# Fitting a minibinder to a DUF7674 domain

The surface covered by this binder was mostly helical, with exposed hydrophobic side chains, charged residues among them and a loop along one edge. It belonged to a DUF7674 domain-containing protein from an Acidobacteriota bacterium.

Target sequence: MRGAARLKLDENQMITQSQVMPLLLDACPGFQPVWQEHLAWWKGEEPGAFNDAAEFARYLVESYERGETHEFTAAFAAVEKTLIEGDEEARGLVTIGVIEALQTVASHSCGAHVFIQWPGPTSRVAWAQIEKLWQGKRSLMDVIRSERHHLERKIP

Starting minibinder, 65 residues: MTKEEFRELLEILAEFYPDIGQVDEEIIERVVNNVTNQDFSVFYDLYYDYGLGVAAMEVIDKYRQ

A model of the two together, with the target as the first chain:
């Protein structure tokens, strides 16, 4: 919930959930056209903040697969800043919407381990906690995977 | 997926992601009481793509006031 770094900010000066995507876009100019395509796909619908953040995670994996990692230092610095200076909702958004989503997207291709070098210290703690979640809840995840089998043909 | 399986999943999220703060017992009860099979279909699509947290939070946010 709270950390020592946040004791120096009141809630009006913390990074809010709605400020996270602008921060990511500023860190990664290359994400801008991908972000515009994401918005166009939803045709003015509101997909939700977590779905929006997950699109950024997809962008990072796709960039890695093209050998284009020059934005990653800035990208993970923005995530780290949000974990330190963010309110509860902003921290949850980057933990789930960016970090967990990144692990998941990467698991389908290059593997999450390729990203170990860029996360800052706060991000590394969150990263490890998410890995423990998956290890500790395997049986429920197996049930979910079994039911997902019937939905695989929905992937565009 | 059954409503009871989804409840267990949401309880896991609340325990493991305490910093998100928006997944307490009141929200879990509201979601479980109202979640539909169509919500589960959306959940499975997002789970495949982005994992448990994104998929669950999108369903939770639908029922949040």
């Amino acid at each position: 919930m709270r950390g020592a770094a946040r004791l120096k900010l009141d809630e009006n000066q913390m990074i809010t959930q709605s400020q996270v995507m602008p921060l990511l876009l500023d860190a990664c100019p290359g994400f801008q056209p991908v972000w515009q395509e994401h918005l166009a796909w939803w045709k003015g619908e509101e997909p939700g903040a977590f779905n929006d953040a997950a699109e950024f995670a997809r962008y990072l994996v796709e960039s890695y697969e093209r050998g284009e990692t020059h934005e990653f230092t800035a990208a993970f610095a923005a995530v780290e800043k949000t974990l330190i200076e963010g309110d509860e909702e902003a921290r949850g958004l980057v933990t789930i919407g960016v970090i967990e989503a990144l692990q998941t997207v990467a698991s389908h291709s290059c593997g999450a381990h390729v990203f170990i070098q860029w996360p800052g210290p706060t991000s590394r703690v969150a990263w490890a906690q998410i890995e423990k979640l998956w290890q500790g809840k395997r049986s429920l995840m197996d049930v979910i995977r079994s039911e997902r089998h019937h939905l695989e043909r929905k992937i565009p | 997926m059954t409503k009871e399986e989804f409840r267990e999943l949401l309880e896991i999220l609340a325990e493991f992601y305490p910093d998100i703060g928006q997944v307490d017992e009141e929200i879990i009860e509201r979601v479980v009481n109202n979640v539909t099979n169509q919500d589960f279909s959306v959940f499975y699509d997002l789970y495949y793509d982005y994992g448990l947290g994104v998929a669950a939070m999108e369903v939770i946010d639908k029922y949040r006031q």

Initially, binder helix 1 lay against target Leu133, Lys137, Leu140 and Ile144. Helix 3 reached target Trp134, Met141 and a patch around Ala101, while helix 4 met target Glu100, Ile96 and Phe50.

All structures and binding outcomes here came from computation, with no experimental measurement behind them. Each mutant was built on the current lead, the best binder up to that point, and compared with it.

## 1. Phe16Ile

Phe16Ile ranked about the same as the starting design and was not kept. In helix 1, phenylalanine had touched target Gln129 and Leu133, whereas the smaller isoleucine reached only Leu133. The Gln129 contact seemed dispensable in this background.

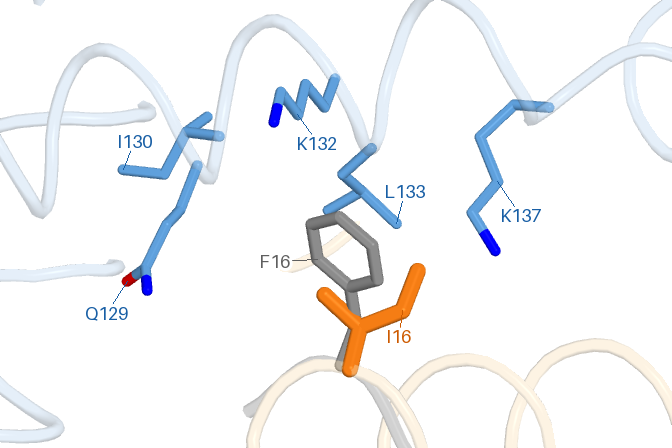
Phe16Ile near target Gln129 and Leu133, with the old side chain gray, the new one orange and target residues blue. These views use one predicted model apiece and draw its polar contacts as dashes; only those that persist from model to model count as bonds in the text.

## 2. Tyr48Phe/Gly51Ala

Computed binding went down sharply with Tyr48Phe/Gly51Ala. Binder Tyr48 had rested against target His108, Arg148 and Ile155, its backbone hydrogen-bonded to His108, while loop residue Gly51 grazed target Glu100 and Thr104. The mutant could not be placed reliably. Either losing the hydroxyl or crowding the loop might have been responsible.

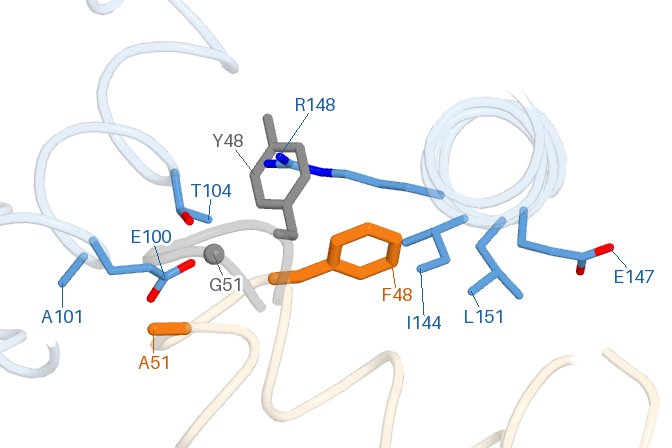
Tyr48Phe/Gly51Ala with target Glu100, Thr104 and Arg148.

## 3. Gly53Tyr

Gly53Tyr ranked far worse. This glycine in helix 4 had made a backbone hydrogen bond to target Glu100, and no dependable complex emerged with tyrosine. Such a close backbone approach probably left no room for a ring.

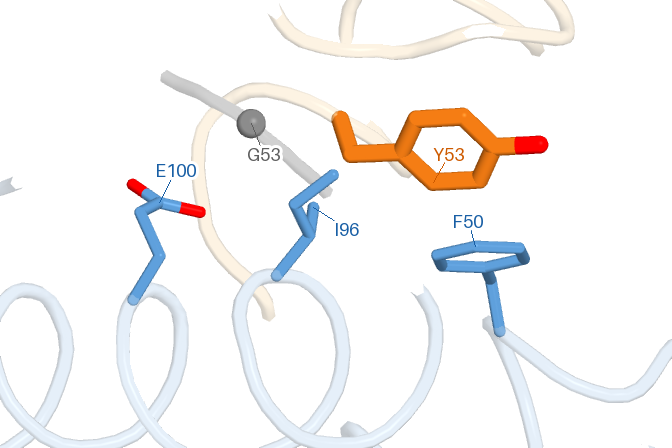
Gly53Tyr beside target Phe50, Ile96 and Glu100.

## 4. Gly53Val

Predicted affinity was also much lower for Gly53Val. The backbone bond to target Glu100 again gave way to an uncertain binding arrangement. Valine is much smaller than tyrosine, so the two results suggested that even moderate bulk was too much here.

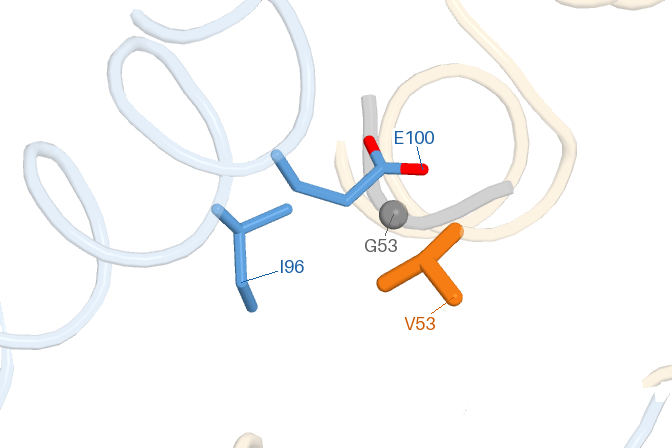
Gly53Val beside target Ile96 and Glu100.

## 5. Tyr47Trp/Gly51Val

Tyr47Trp/Gly51Val was computed to be strongly unfavorable. Tyr47 in helix 3 had contacted target Trp134, Met141 and Ile144, but the mutant's placement was too uncertain to assign new contacts. Both mutants that replaced binder Gly51 fared badly, hinting that the loop needed glycine's size or flexibility, although neither isolated that substitution.

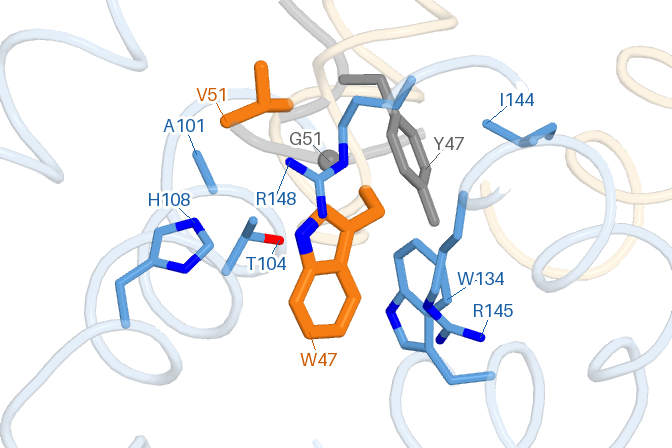
Tyr47Trp/Gly51Val laid onto the earlier design's pose, with target Thr104, Trp134 and Ile144.

## 6. Tyr44Glu

Tyr44Glu ranked better and became the current lead. The helix 3 tyrosine had spread across target Ile144, Glu147, Arg148 and Leu151, while glutamate touched only Arg148. A negative charge beside that arginine plausibly outweighed the lost aromatic packing.

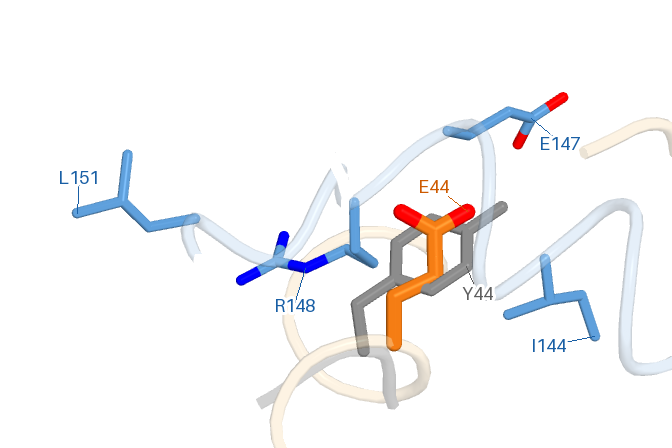
Tyr44Glu with target Ile144, Glu147, Arg148 and Leu151.

## 7. Tyr50Phe

Predicted affinity was higher with Tyr50Phe, which was carried forward. At the end of helix 3, the ring still nestled among target Ala54, Arg58, Ala101 and Val105, and the backbone still bonded to target Thr104. The hydroxyl's bond to Arg58 disappeared, suggesting that this largely nonpolar patch valued the ring itself.

Elsewhere, binder Leu9 and Leu13 gained contact with target Trp134, and binder Asp19 made a backbone hydrogen bond to target Arg91. These shifts may have helped, although binder Tyr17 lost its bond to target Glu100.

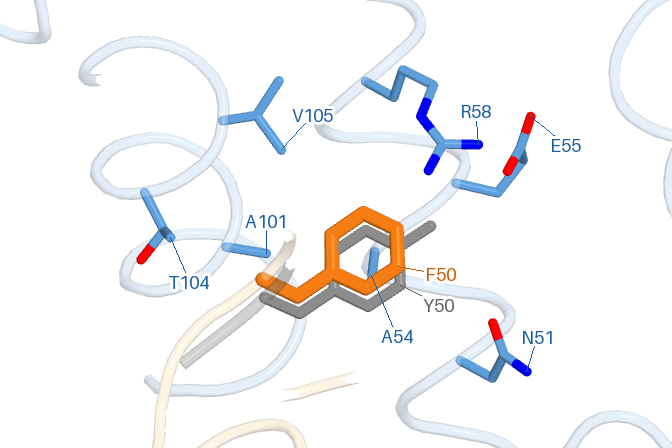
Tyr50Phe among target Ala54, Arg58, Ala101 and Val105.

## 8. Phe16Ile

Repeated on the current lead, Phe16Ile ranked worse. Isoleucine again kept target Leu133 and lost Gln129. This time, binder Leu9 also parted from target Trp134, and binder Leu52 from target Met141. The cost of the smaller, branched side chain apparently depended on the surrounding design.

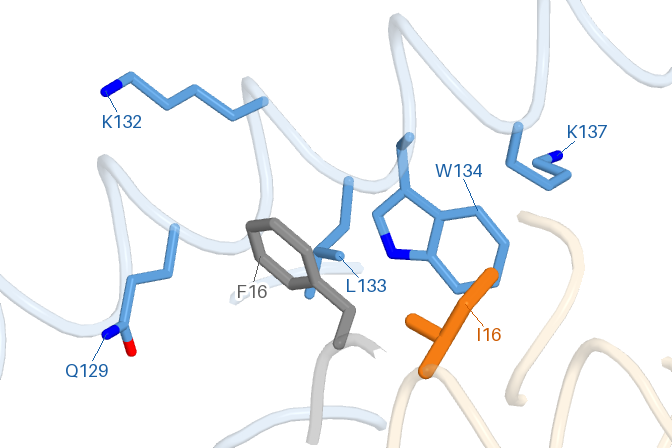
Phe16Ile with target Gln129, Leu133 and Trp134.

## 9. Ile12Met

The Ile12Met mutant was expected to be a weaker binder. This helix 1 position switched from target Leu133 to Leu140, while binder Leu9 moved from target Trp134 to Met141 and binder Phe16 lost target Gln129. The longer side chain may have redistributed the helix's packing unhelpfully, despite remaining hydrophobic.

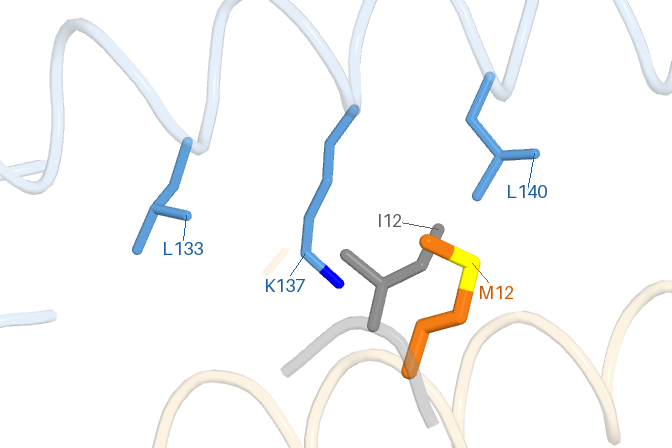
Ile12Met near target Leu133, Lys137 and Leu140.

## 10. Glu58Thr

Glu58Thr left computed binding essentially unchanged, so the current lead stayed. In helix 4, glutamate had touched target Gly48 and Phe50 and hydrogen-bonded to the backbone of target Phe50 and Asn51. The shorter threonine only skimmed this region, and the binder shifted. A restored bond from binder Tyr17 to target Glu100 may have compensated, but the contacts did not clearly explain the tie.

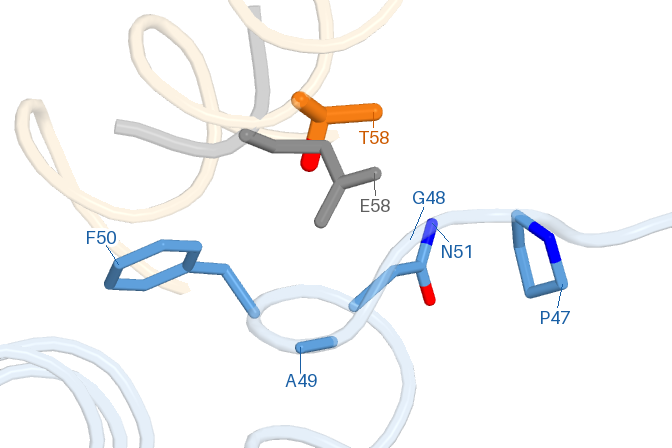
Glu58Thr beside target Gly48, Phe50 and Asn51.

## 11. Leu9Phe/Phe16Met/Val42Arg

Computed binding went up with Leu9Phe/Phe16Met/Val42Arg, and all three substitutions entered the current lead. In helix 1, position 9 exchanged target Trp134 for Met141, while Met16 kept target Leu133 and exchanged Gln129 for Trp134. In helix 3, Val42 had lacked a stable partner, but arginine hydrogen-bonded to the backbone of target Pro47.

Flexible methionine can mold itself against an aromatic ring, and arginine has the length to reach a carbonyl beyond valine's range. Binder Tyr47 also gained target Trp134, and binder Tyr17 regained its bond to target Glu100. No single substitution could be credited.

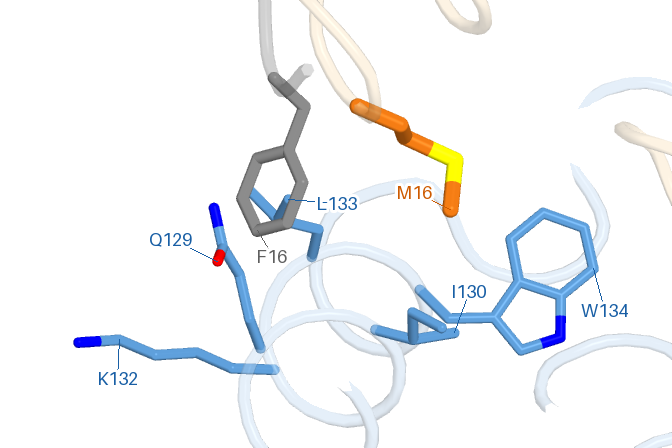
Phe16Met with target Gln129, Leu133 and Trp134.

## 12. Leu13Tyr/Gln65Asn

Leu13Tyr/Gln65Asn was computed to be favorable, and both substitutions were kept. Leu13 in helix 1 had no persistent contact by this stage, whereas tyrosine reached target Ile96. The binder's terminal residue had no lasting partner in either form. Extra cover over hydrophobic Ile96 was therefore the likelier explanation, though it was not tested alone. Binder Met16 also gained target Lys137, while binder Leu52 lost its backbone bond to target Glu100.

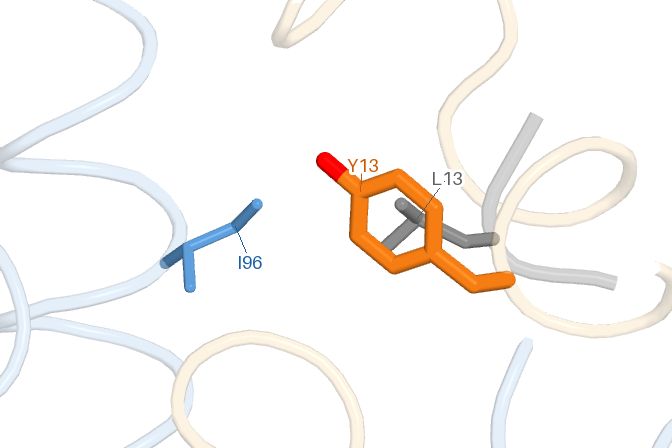
Leu13Tyr beside target Ile96.

## 13. Gln22Asn/Tyr47Lys

Predicted affinity was lower for Gln22Asn/Tyr47Lys. Shortening the binder's loop residue Gln22 removed its hydrogen bond to target Glu88. Binder Tyr47 had lain against target Trp134, Met141 and Arg145, but lysine merely brushed target Thr104. A positive charge probably made a poor replacement for a ring beside hydrophobic residues and an arginine, although either substitution could have caused the decline.

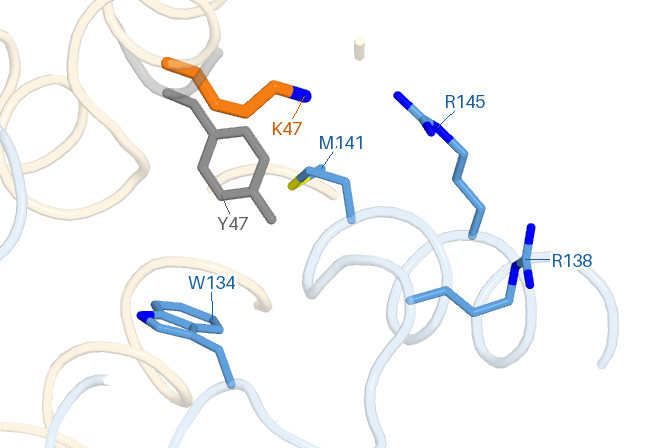
Tyr47Lys with target Trp134, Met141 and Arg145.

## 14. Tyr17Leu

Tyr17Leu ranked worse. From the loop after helix 1, tyrosine had touched target Ile96 and Glu100 and hydrogen-bonded to the latter. Leucine kept Ile96 and added target Leu133 and Trp134, but its side chain could not make that bond. Binder Tyr47 also lost Trp134. The new hydrophobic contacts apparently did not repay these losses.

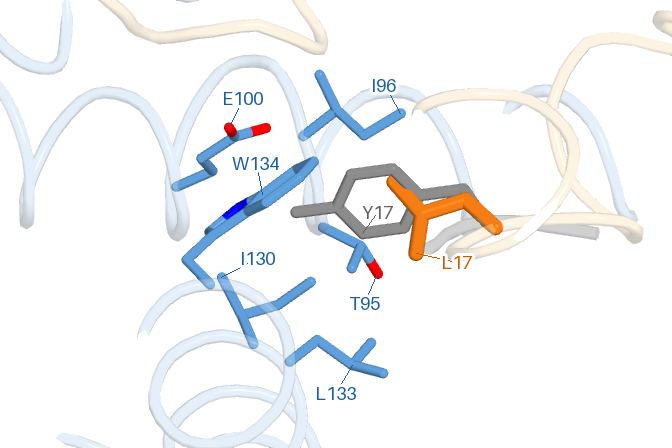
Tyr17Leu among target Ile96, Glu100, Leu133 and Trp134.

## 15. Leu46Met/Tyr47Phe

With Leu46Met/Tyr47Phe, computed binding went down. Binder position 46 only grazed target Asn51 before and after. Phe47 kept target Trp134 and Met141 but traded Arg145 for Ile144. Meanwhile, binder Glu5 and Glu8 lost target Ile144, and binder Phe9 lost target Met141. The hydroxyl may have helped position the ring and neighboring helix 1, though an effect of methionine could not be excluded.

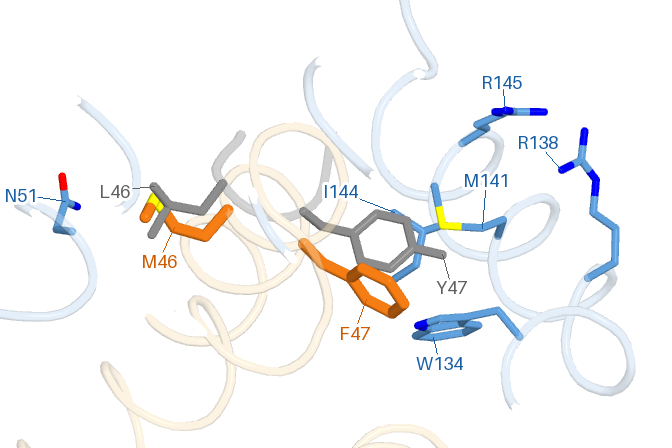
Leu46Met/Tyr47Phe with target Asn51, Trp134, Met141 and Arg145.

## 16. Leu52Trp

Leu52Trp was expected to be a much weaker binder. Leucine at the start of helix 4 had rested on target Trp134. Tryptophan retained that contact, added target Ser139 and Leu140, and restored a backbone bond to target Glu100. However, binder Phe9 lost target Met141, Ile144 and Arg145, gaining only Leu140. The bulky indole seemed to win its contacts at helix 1's expense.

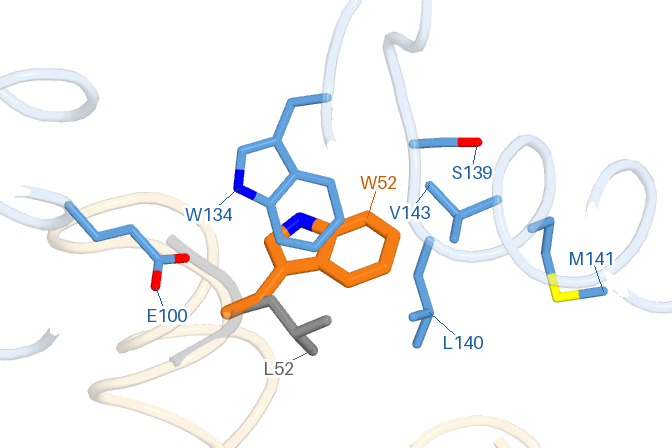
Leu52Trp near target Glu100, Trp134, Ser139 and Leu140.

## 17. Glu8Phe/Phe50Leu

Glu8Phe/Phe50Leu ranked far worse. Position 8 in helix 1 moved from target Ile144 to Leu140. At binder position 50, leucine retained only target Ala54, losing Arg58, Ala101, Val105 and the backbone bond to Thor104. Leucine probably could not fill the patch that both aromatic residues had occupied, although Glu8Phe may have contributed.

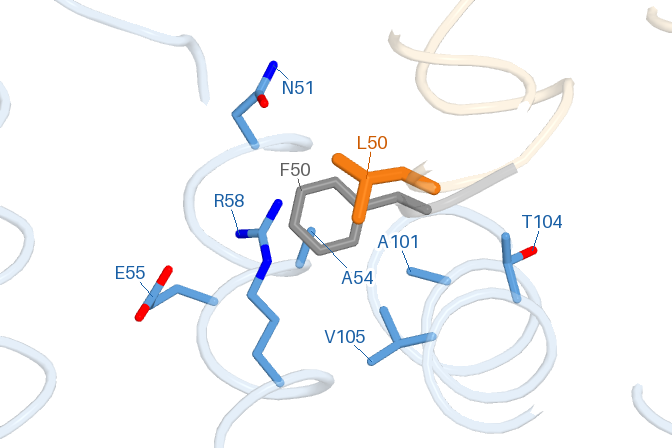
Phe50Leu among target Ala54, Arg58, Ala101 and Val105.

## The final design

The best design was mutant 12, carrying Leu9Phe/Leu13Tyr/Phe16Met/Val42Arg/Tyr44Glu/Tyr50Phe/Gln65Asn. It ranked far better than the start, and its interface was predicted with confidence.

Final sequence: MTKEEFREFLEIYAEMYPDIGQVDEEIIERVVNNVTNQDFSRFEDLYYDFGLGVAAMEVIDKYRN

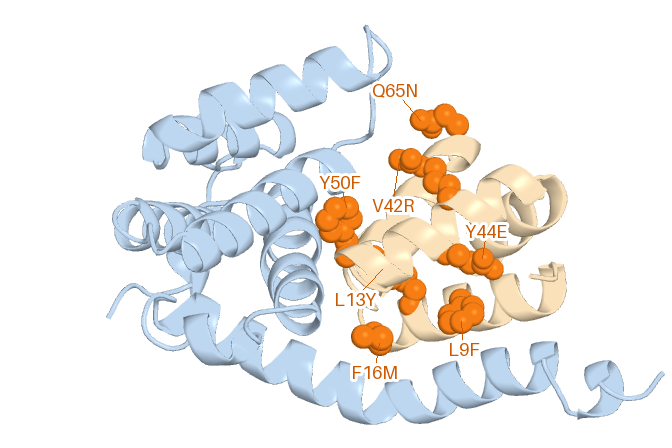
The whole final complex, with the target pale blue, the binder pale orange and side chains that differ from the start as orange spheres.

## What the predictions favored

At the center, the predictions favored binder Phe50 in the patch formed by target Ala54, Arg58, Ala101 and Val105, and binder Gly53 close against target Glu100. Binder Tyr47 and Leu52 covered target Trp134, and binder Tyr17 supplied a hydrogen bond to Glu100. Glycine also looked preferable at binder position 51, though the evidence there and at position 47 came only from paired substitutions.

Around that center, the preferred design placed hydrophobic Phe9, Ile12 and Met16 along the target stretch from Leu133 to Arg145, with binder Tyr13 on target Ile96. Its polar side chains had complementary partners: binder Glu44, Glu15 and Asp49 formed salt bridges with target Arg148, Lys137 and Arg58, respectively, and binder Arg42 bonded to target Pro47 and Asn51. Of those charged residues, only Glu44 was tested alone.

The predictions argued against added bulk at binder positions 51 to 53, removing the ring at 50, and replacing the tyrosines at 17 and 47. They favored a close fit and matching chemistry over extra local contacts that disturbed packing elsewhere.